# Side-chain substitutions in a minibinder against a Methanomicrobia cofactor biosynthesis protein

A surface that mixes exposed hydrocarbon with charged groups poses a twofold chemical problem: a binder must cover the nonpolar patches while leaving the charges with either water or a suitable partner. Here that surface belongs to a dinitrogenase iron-molybdenum cofactor biosynthesis domain-containing protein from Methanomicrobia, and the binder is a 75-residue minibinder. All structures are computed, and every change in binding reflects a model's assessment of the predicted interface rather than a measurement.

Target sequence: MKICVTAAAGDLDARVHWEFGRSKYFVIVDPDTMAFEAVPNKNIIDETGRAFCIGHPEMLLDKEVDLVISGNIGPNIFYMLHAAGVDIATVTTGTVKEAIELYKSGGLSIIGATMPRRVKEEILMLDTRAKSLRQELEQIEKRLGELRK

Starting binder: SDEPVKELFREMFKTPEGQKKLRELLEELIKNAHENPLEIFRDINNVMDVFIEVKDKLSPEVREEFTKIFKEFYQ

The two are predicted to dock like this:
């Protein structure tokens, strides 16, 4: 079994990245042995002169990945992974290693390839919305804390 | 091998007319991505790979246009 974790760097101690398409690395792990391969994501320089990464999920199919663990996944990448029969799980924080351990413990909600496409799309949309609302709540709580001091 | 298709895209990037046609091709591929995702993703990835190769030879305006398309598609 092979698990791809989207990450900020190319090792097991790297943080899981917030967005599939903006990840600097795909860290492909055998969860039984913890052997891994780091594949750098491709980069484009944007109009502000900053590098950004572009997700290249087709390469993951060449690597025979069974599960992707990532932050936010856009609809186009989701459709491709679904059509390829790749399972999807999302995490909000932690390292690559911690995400693999969470998978091993049964703590990940996994969107299976046999799940109906519309259900997968709804789960992804709701998860993305929930992450946005948590960020918004954190900002509100921070501001309230400042005013209540 | 995808090299013959990539050579076609390299030629298209060399002229403003080819760049316009290539942008239109990308928009059509993205519009239809749900219908045949594996094949369409492969085509879009090939355009993106060539774009990365040649982007420094493109005008800043054209580079920004394609960058925006790919940033949106690969979210």
């Amino acid at each position: 079994m092979k698990i791809c974790v989207t990450a900020a760097a190319g090792d097991l101690d790297a943080r899981v990245h917030w967005e599939f398409g903006r990840s600097k690395y795909f860290v492909i792990v055998d969860p039984d042995t913890m052997a891994f391969e780091a594949v750098p994501n491709k980069n484009i320089i944007d109009e502000t002169g900053r590098a950004f990464c572009i997700g290249h999920p087709e390469m993951l199919l060449d690597k025979e990945v069974d599960l992707v663990i990532s932050g936010n996944i856009g609809p186009n990448i989701f459709y491709m992974l679904h059509a390829a029969g790749v399972d999807i799980a999302t995490v909000t924080t932690g390292t690559v290693k911690e995400a693999i351990e969470l998978y091993k413990s049964g703590g990940l909600s996994i969107i299976g390839a046999t799940m109906p496409r519309r259900v997968k799309e709804e789960i992804l949309m709701l998860d993305t919305r929930a992450k946005s609302l948590r960020q918004e709540l954190e900002q509100i709580e921070k501001r309230l804390g400042e005013l209540r001091k | 091998s995808d090299e013959p298709v990539k050579e076609l895209f390299r030629e298209m990037f060399k002229t403003p007319e080819g760049q316009k046609k290539l942008r239109e091709l990308l928009e059509e591929l993205i519009k239809n991505a749900h219908e045949n995702p594996l094949e369409i993703f492969r085509d879009i990835n090939n355009v993106m790979d060539v774009f990365i190769e040649v982007k420094d030879k493109l005008s800043p305006e054209v580079r920004e246009e394609f960058t925006k398309i790919f940033k949106e598609f690969y979210q």

The starting binder engages the site mainly through its third and fourth helices. Helix 3 runs from the helical target residues M80 and A83, past E58 and H56, to K42 and I44. Helix 4 meets target I44, D46, F52 and N76. Each variant alters the binder and is compared with the running best, initially the starting design.

## N45→G and T67→V

With N45→G and T67→V together, the modelled interaction gets stronger. Binder N45 lies against target H56 and hydrogen-bonds to E58, whereas glycine bonds to H56 through its backbone. On helix 4, valine exchanges threonine's contacts with target I44 and D46 for the ring of F52, a suitable partner for a nonpolar side chain. The pose also shifts, and binder E64 no longer sits near the like charge of target E47. Neither substitution can be credited alone, and both are carried forward.

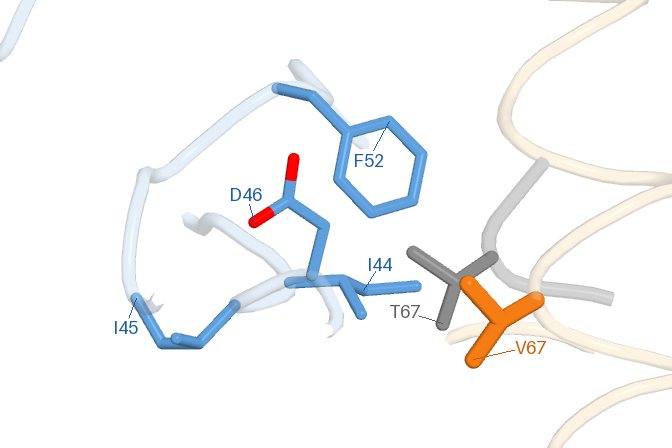
T67→V near target I44, I45, D46 and F52, with the old side chain in gray, the new one in orange and target residues in blue. Only one of the repeated predictions is pictured each time, with dashes for its possible hydrogen bonds; the text follows the consensus of the predictions, so the two can differ.

## I52→W

I52→W weakens the modelled interaction. Isoleucine on helix 3 rests against target I44, and tryptophan keeps that contact while reaching I45. At the far end of the interface, the backbone hydrogen bond between binder H34 and target Y79 disappears. The bulky indole may disturb how the helix sits, despite its added reach. Isoleucine stays.

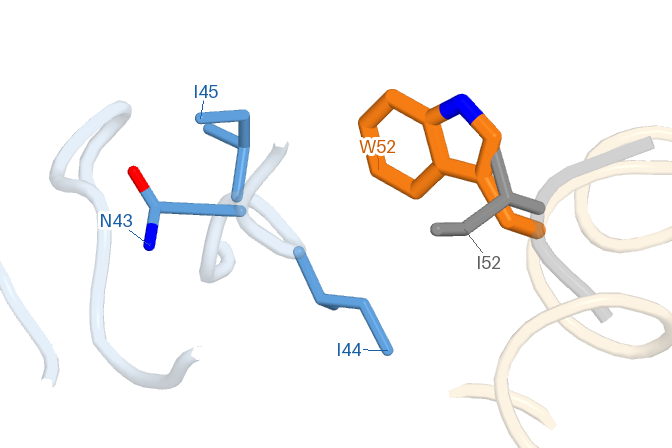
I52→W beside target N43, I44 and I45.

## M48→Y

The modelled interaction is weaker with M48→Y. Methionine on helix 3 contacts target I44, C53 and G55; tyrosine meets K42, I44, I54 and H56 and hydrogen-bonds to the N43 backbone. The pose moves, however, costing binder K71 its salt bridge with target D46 and binder F70 its contact with target F52. The rigid ring seems to fit only at the expense of contacts elsewhere, and it is not kept.

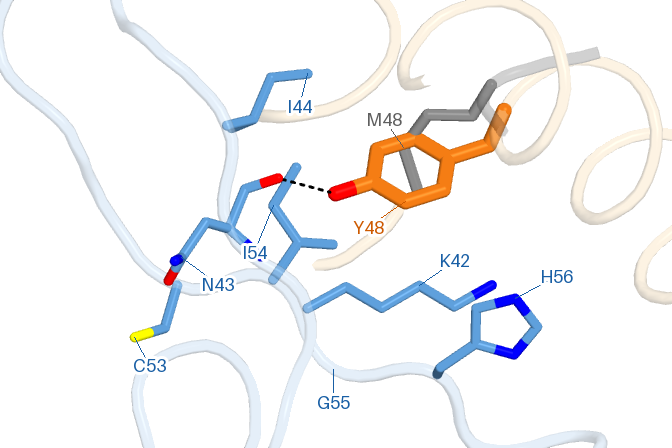
M48→Y among target K42, N43, I44, C53, I54, G55 and H56.

## F41→R

F41→R makes the modelled interaction far weaker. The phenylalanine, on helix 3, nestles among target P57, E58, N76, I77 and M80. With arginine the model finds no reliable arrangement of the complex, so its contacts cannot be described. A plausible cause is the cost of burying a charge in this largely nonpolar patch, even with E58 nearby. Phenylalanine remains.

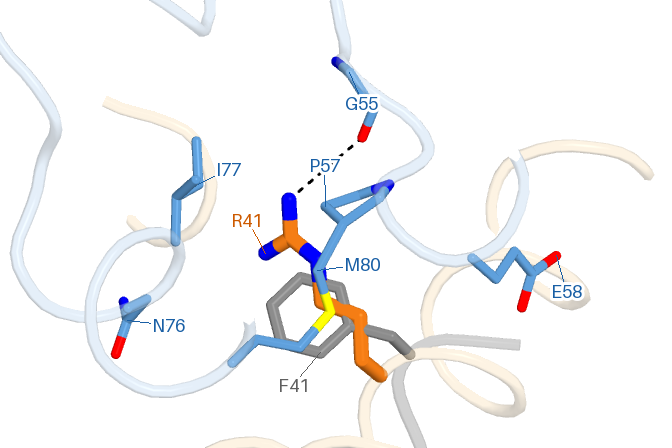
F41→R with target G55, P57, E58, N76, I77 and M80.

## L38→V

L38→V strengthens the modelled interaction. In the running best, this helix 3 leucine touches target E58 and L61. Valine contacts L61 and M80, and binder R42 now lies against target E58. The shorter branched side chain may sit more comfortably between the two hydrophobic residues. V38 joins the running best.

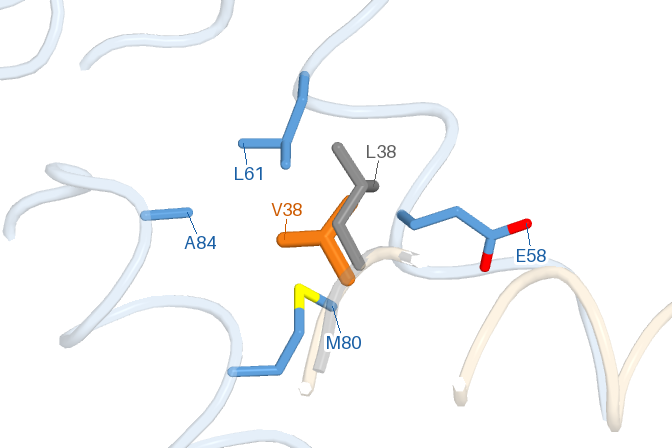
L38→V near target E58, L61, M80 and A84.

## P37→T

With P37→T, the modelled interaction gets weaker. Proline, early in helix 3, lays its ring against target Y79 and M80, while threonine makes no lasting contact. Binder H34 also loses its hold on target Y79, and binder V38 parts from target M80. Proline probably supplies both nonpolar surface and a backbone geometry that positions its neighbours, and it is retained.

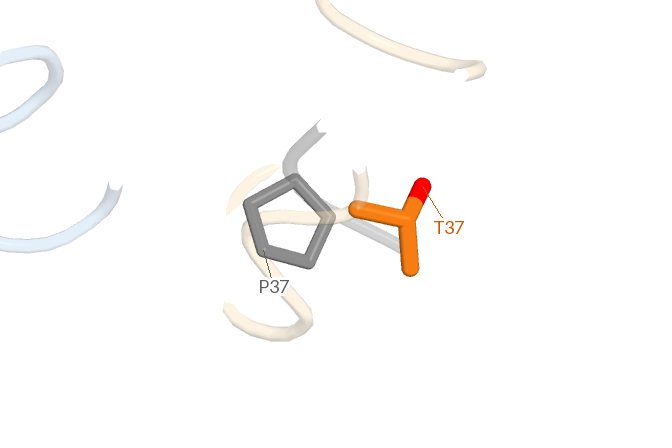
P37→T, with the old binder laid onto the new pose and no target residue close enough to be drawn.

## M48→A

The modelled interaction grows stronger with M48→A. Methionine's contacts with target I44 and G55 give way to a methyl group against I54, and binder V38 gains contact with target E58. Taken with the tyrosine result, this suggests that space is limited here and that a small side chain lets helix 3 settle against the target loop. A48 is carried forward.

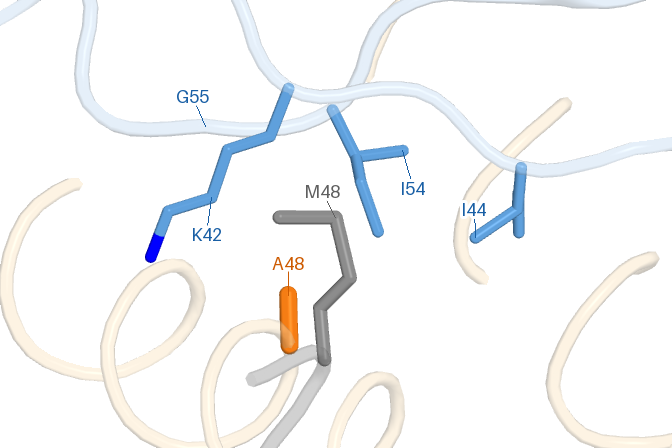
M48→A beside target K42, I44, I54 and G55.

## F41→A and Q75→E

Combining F41→A with Q75→E leaves the modelled interaction about the same. Alanine keeps only target M80 from phenylalanine's broad patch. At the binder's C-terminus, glutamine merely grazes the target, whereas glutamate forms a salt bridge with target R22. Binder F73 also reaches target I77.

These gains may offset the lost ring, but the pairing leaves that unresolved. Phenylalanine is evidently not indispensable in this combination, which suggests that arginine's effect involves more than removal of the ring. Neither substitution is kept.

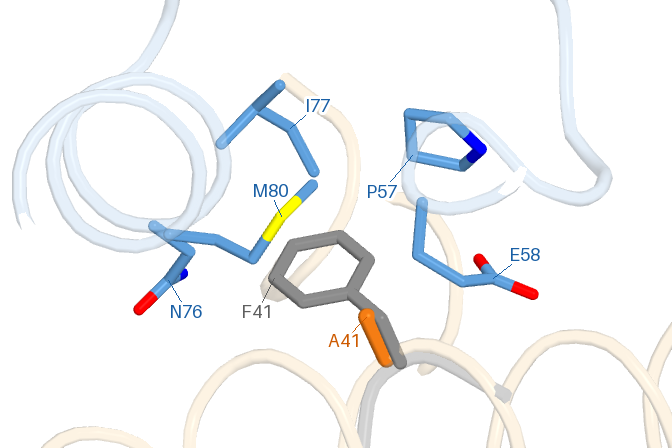
F41→A with target P57, E58, N76, I77 and M80.

## K71→R

K71→R has little effect on the modelled interaction. Lysine on helix 4 forms salt bridges with target D46 and E47 and lies against F52, though it is also near the positive R22. Arginine keeps E47 and F52 but gives up D46. Either cation appears adequate beside these acidic residues, and lysine stays.

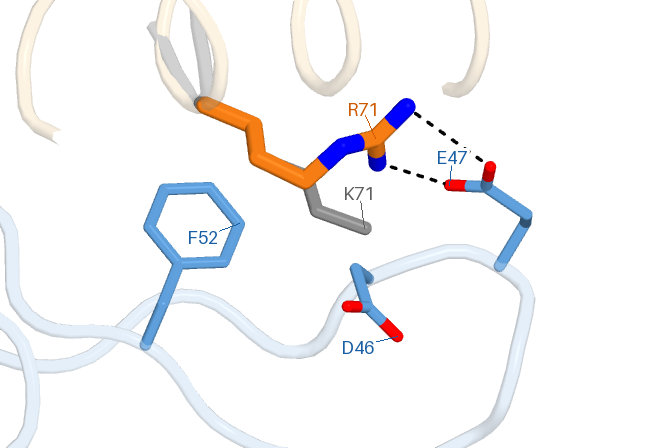
K71→R near target D46, E47 and F52.

## R42→Y and F73→N

The modelled interaction becomes far weaker when R42→Y accompanies F73→N. Tyrosine on helix 3 preserves arginine's contact with target E58 but replaces its salt bridge to D62 with a hydrogen bond. On helix 4, asparagine still hydrogen-bonds to target N76 but lacks phenylalanine's close contact with it. Binder I52 also loses target I44. The missing charge, the missing aromatic surface or both could be responsible, and the pair is set aside.

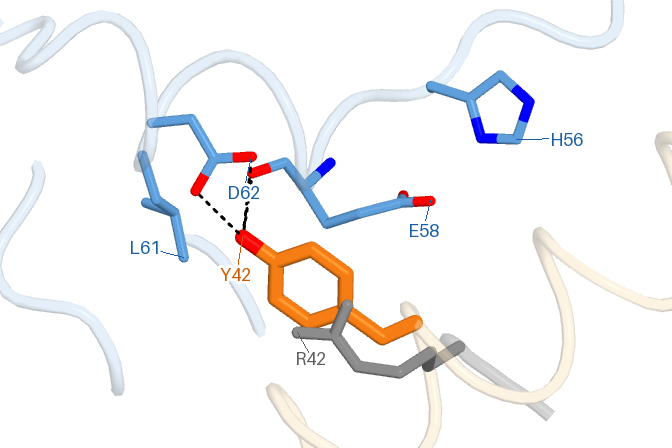
R42→Y beside target H56, E58, L61 and D62.

## R42→M and E72→D

R42→M with E72→D gives a weaker modelled interaction. Methionine still lies along target E58 but cannot form a salt bridge with D62. At binder position 72, either acid only brushes target N76. Elsewhere, binder Y74 loses its contact and hydrogen bond with target G55. Both variants that remove the arginine fare worse, consistent with a preference for positive charge here, although neither isolates it. The running best is unchanged.

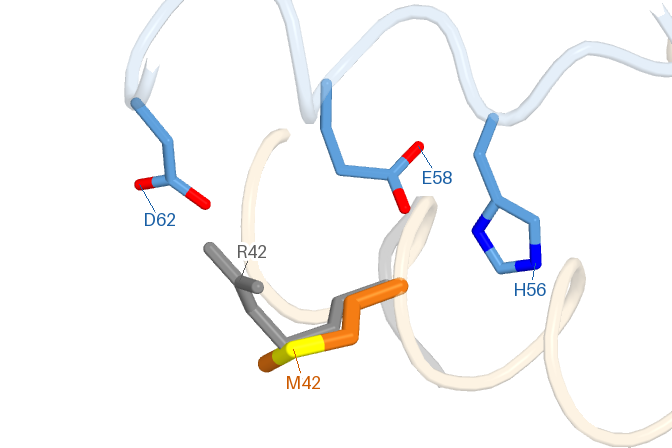
R42→M beside target H56, E58 and D62.

## Q75→S

After Q75→S, the modelled interaction holds roughly steady. The terminal glutamine skims target G21, R22, F52, G74 and P75, and serine skims only G74 and P75. Such glancing contacts probably contribute little, so shortening the side chain has little cost. Glutamine is retained.

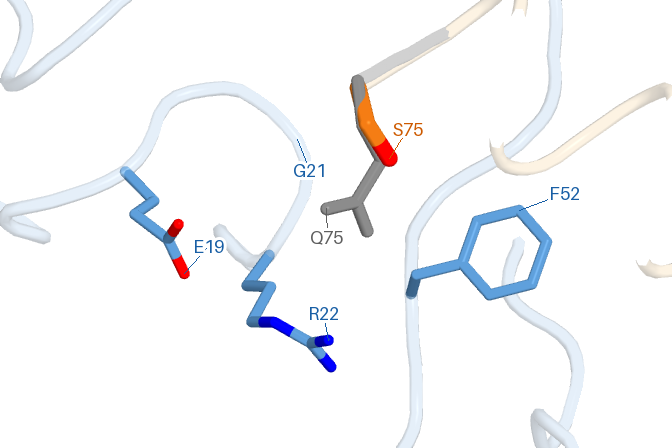
Q75→S near target E19, G21, R22 and F52.

## H34→F

H34→F leaves the modelled interaction essentially unchanged. Like histidine, phenylalanine at this helix 2 position rests against target Y79 and keeps the backbone hydrogen bond to it. A more hydrophobic ring offers no apparent advantage and is not adopted.

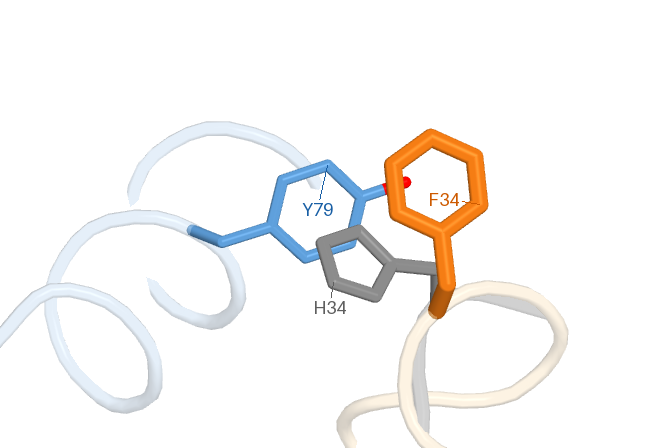
H34→F against target Y79.

## H34→K

The modelled interaction is much the same with H34→K. Lysine also lies along target Y79 and preserves the backbone hydrogen bond. Since histidine, phenylalanine and lysine behave alike, this contact probably depends more on backbone placement than on side-chain chemistry. Histidine stays.

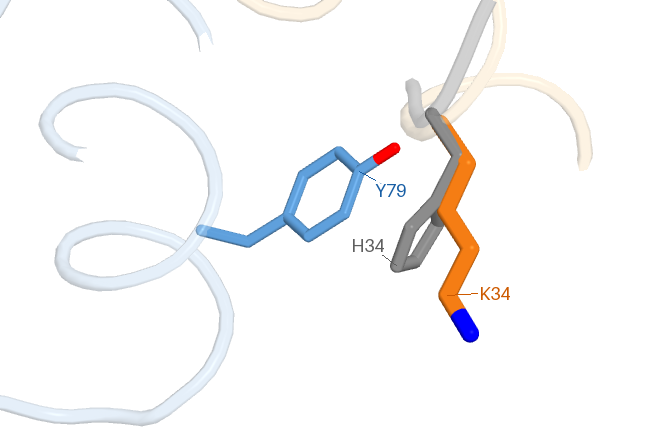
H34→K against target Y79.

## F70→Y

F70→Y makes no appreciable difference to the modelled interaction. Phenylalanine on helix 4 contacts target F52, and tyrosine keeps that contact while extending to I54. The hydroxyl finds no hydrogen-bond partner on the target, so the shared ring probably does the work. Phenylalanine is kept.

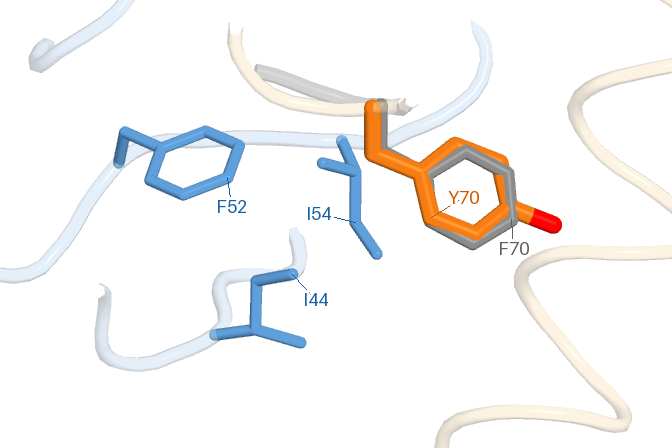
F70→Y among target I44, F52 and I54.

## F66→I

With F66→I, the modelled interaction stays about level. Neither side chain at this helix 4 position makes sustained contact with the target, which may explain the tolerance. Binder F51 loses its contact with target I44 at no evident cost. The substitution is not carried forward.

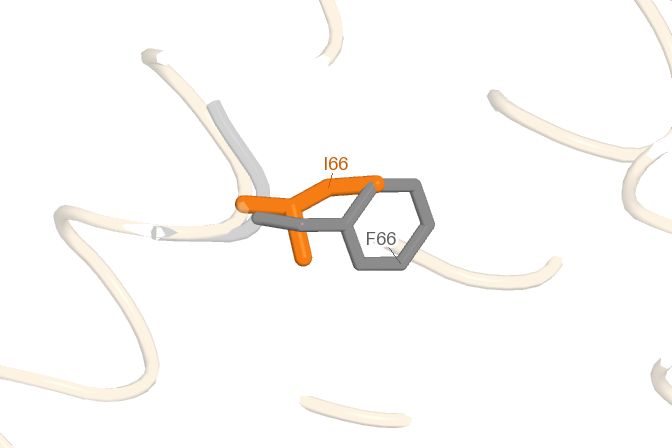
F66→I, with no target residue close enough to be drawn.

## K55→Q

K55→Q yields a stronger modelled interaction. Both lysine and glutamine on helix 3 only graze target I44, so their own contacts do not explain the result. Elsewhere, binder R63 gains a hydrogen bond to the backbone of target I45 and binder F70 reaches target I54, while binder I52 leaves target I44. The benefit may be an indirect effect of removing the charge. Q55 enters the running best.

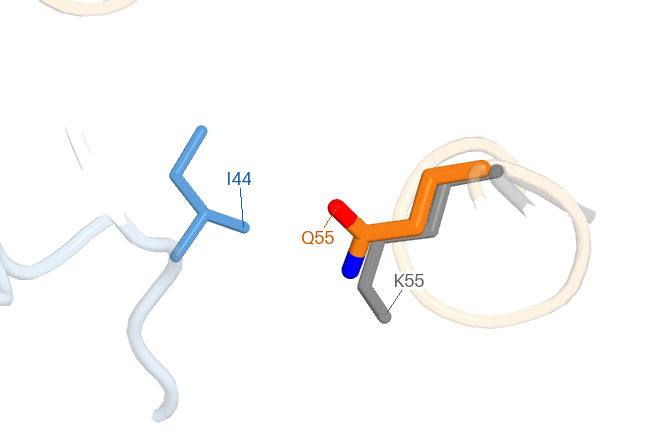
K55→Q near target I44.

## I52→A

The modelled interaction weakens with I52→A. Isoleucine now sits against target K42 and I54, whereas alanine scarcely reaches I44. Binder F70 also loses target I44, and binder Y74 loses its contact and hydrogen bond with target G55. Since tryptophan also fares worse, albeit in an earlier design, the position appears to suit a hydrophobic side chain of intermediate size. Isoleucine remains.

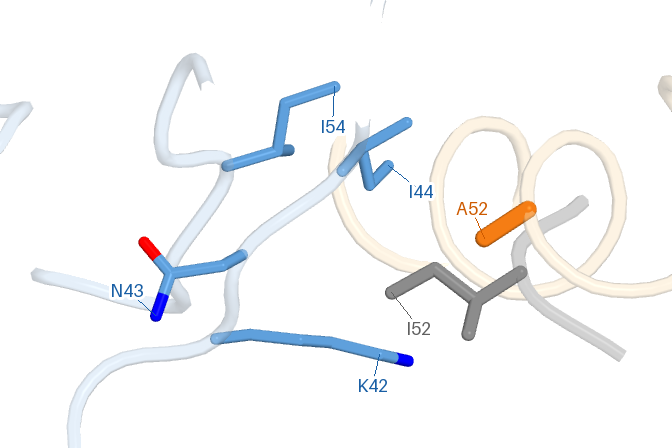
I52→A near target K42, N43, I44 and I54.

## The resulting design

The best design overall carries L38→V, N45→G, M48→A, K55→Q and T67→V. Its modelled interaction is far stronger than that of the starting binder, and its interface is predicted with confidence.

Final binder: SDEPVKELFREMFKTPEGQKKLRELLEELIKNAHENPVEIFRDIGNVADVFIEVQDKLSPEVREEFVKIFKEFYQ

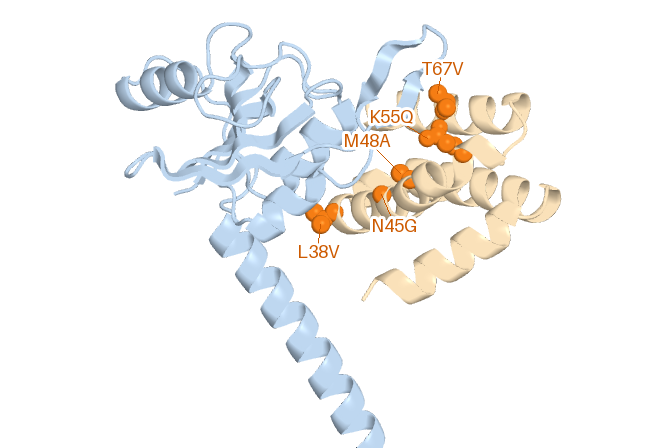
The final complex, with the target in pale blue, the binder in pale orange and the side chains that differ from the start as orange spheres.

## What this target wants from a binder

The predictions favor compact nonpolar side chains along helix 3. Binder P37 and V38 cover target Y79, M80 and L61, while binder F41 occupies the patch around target P57 and I77. Beside the target loop from I54 to H56, they favor alanine at binder position 48 and the mid-sized isoleucine at 52. Glycine at 45 is also favored, though only as tested together with valine at 67.

On helix 4, binder V67, F70 and Y74 cover the hydrophobic surface around target F52 and I54. Either lysine or arginine at binder position 71 suits target E47. Keeping binder R42 near target E58 and D62, and binder F73 against target N76, looks prudent, although that evidence comes from paired substitutions. Glutamine is preferred to lysine at binder position 55, while positions 34, 66 and 75 tolerate the alternatives tried.

The predictions disfavor arginine at binder position 41 most sharply among single substitutions, and also threonine at 37, tyrosine at 48, and both tryptophan and alanine at 52. Overall, they favor side chains sized to preserve their neighbours' contacts over larger ones that simply reach more of the target.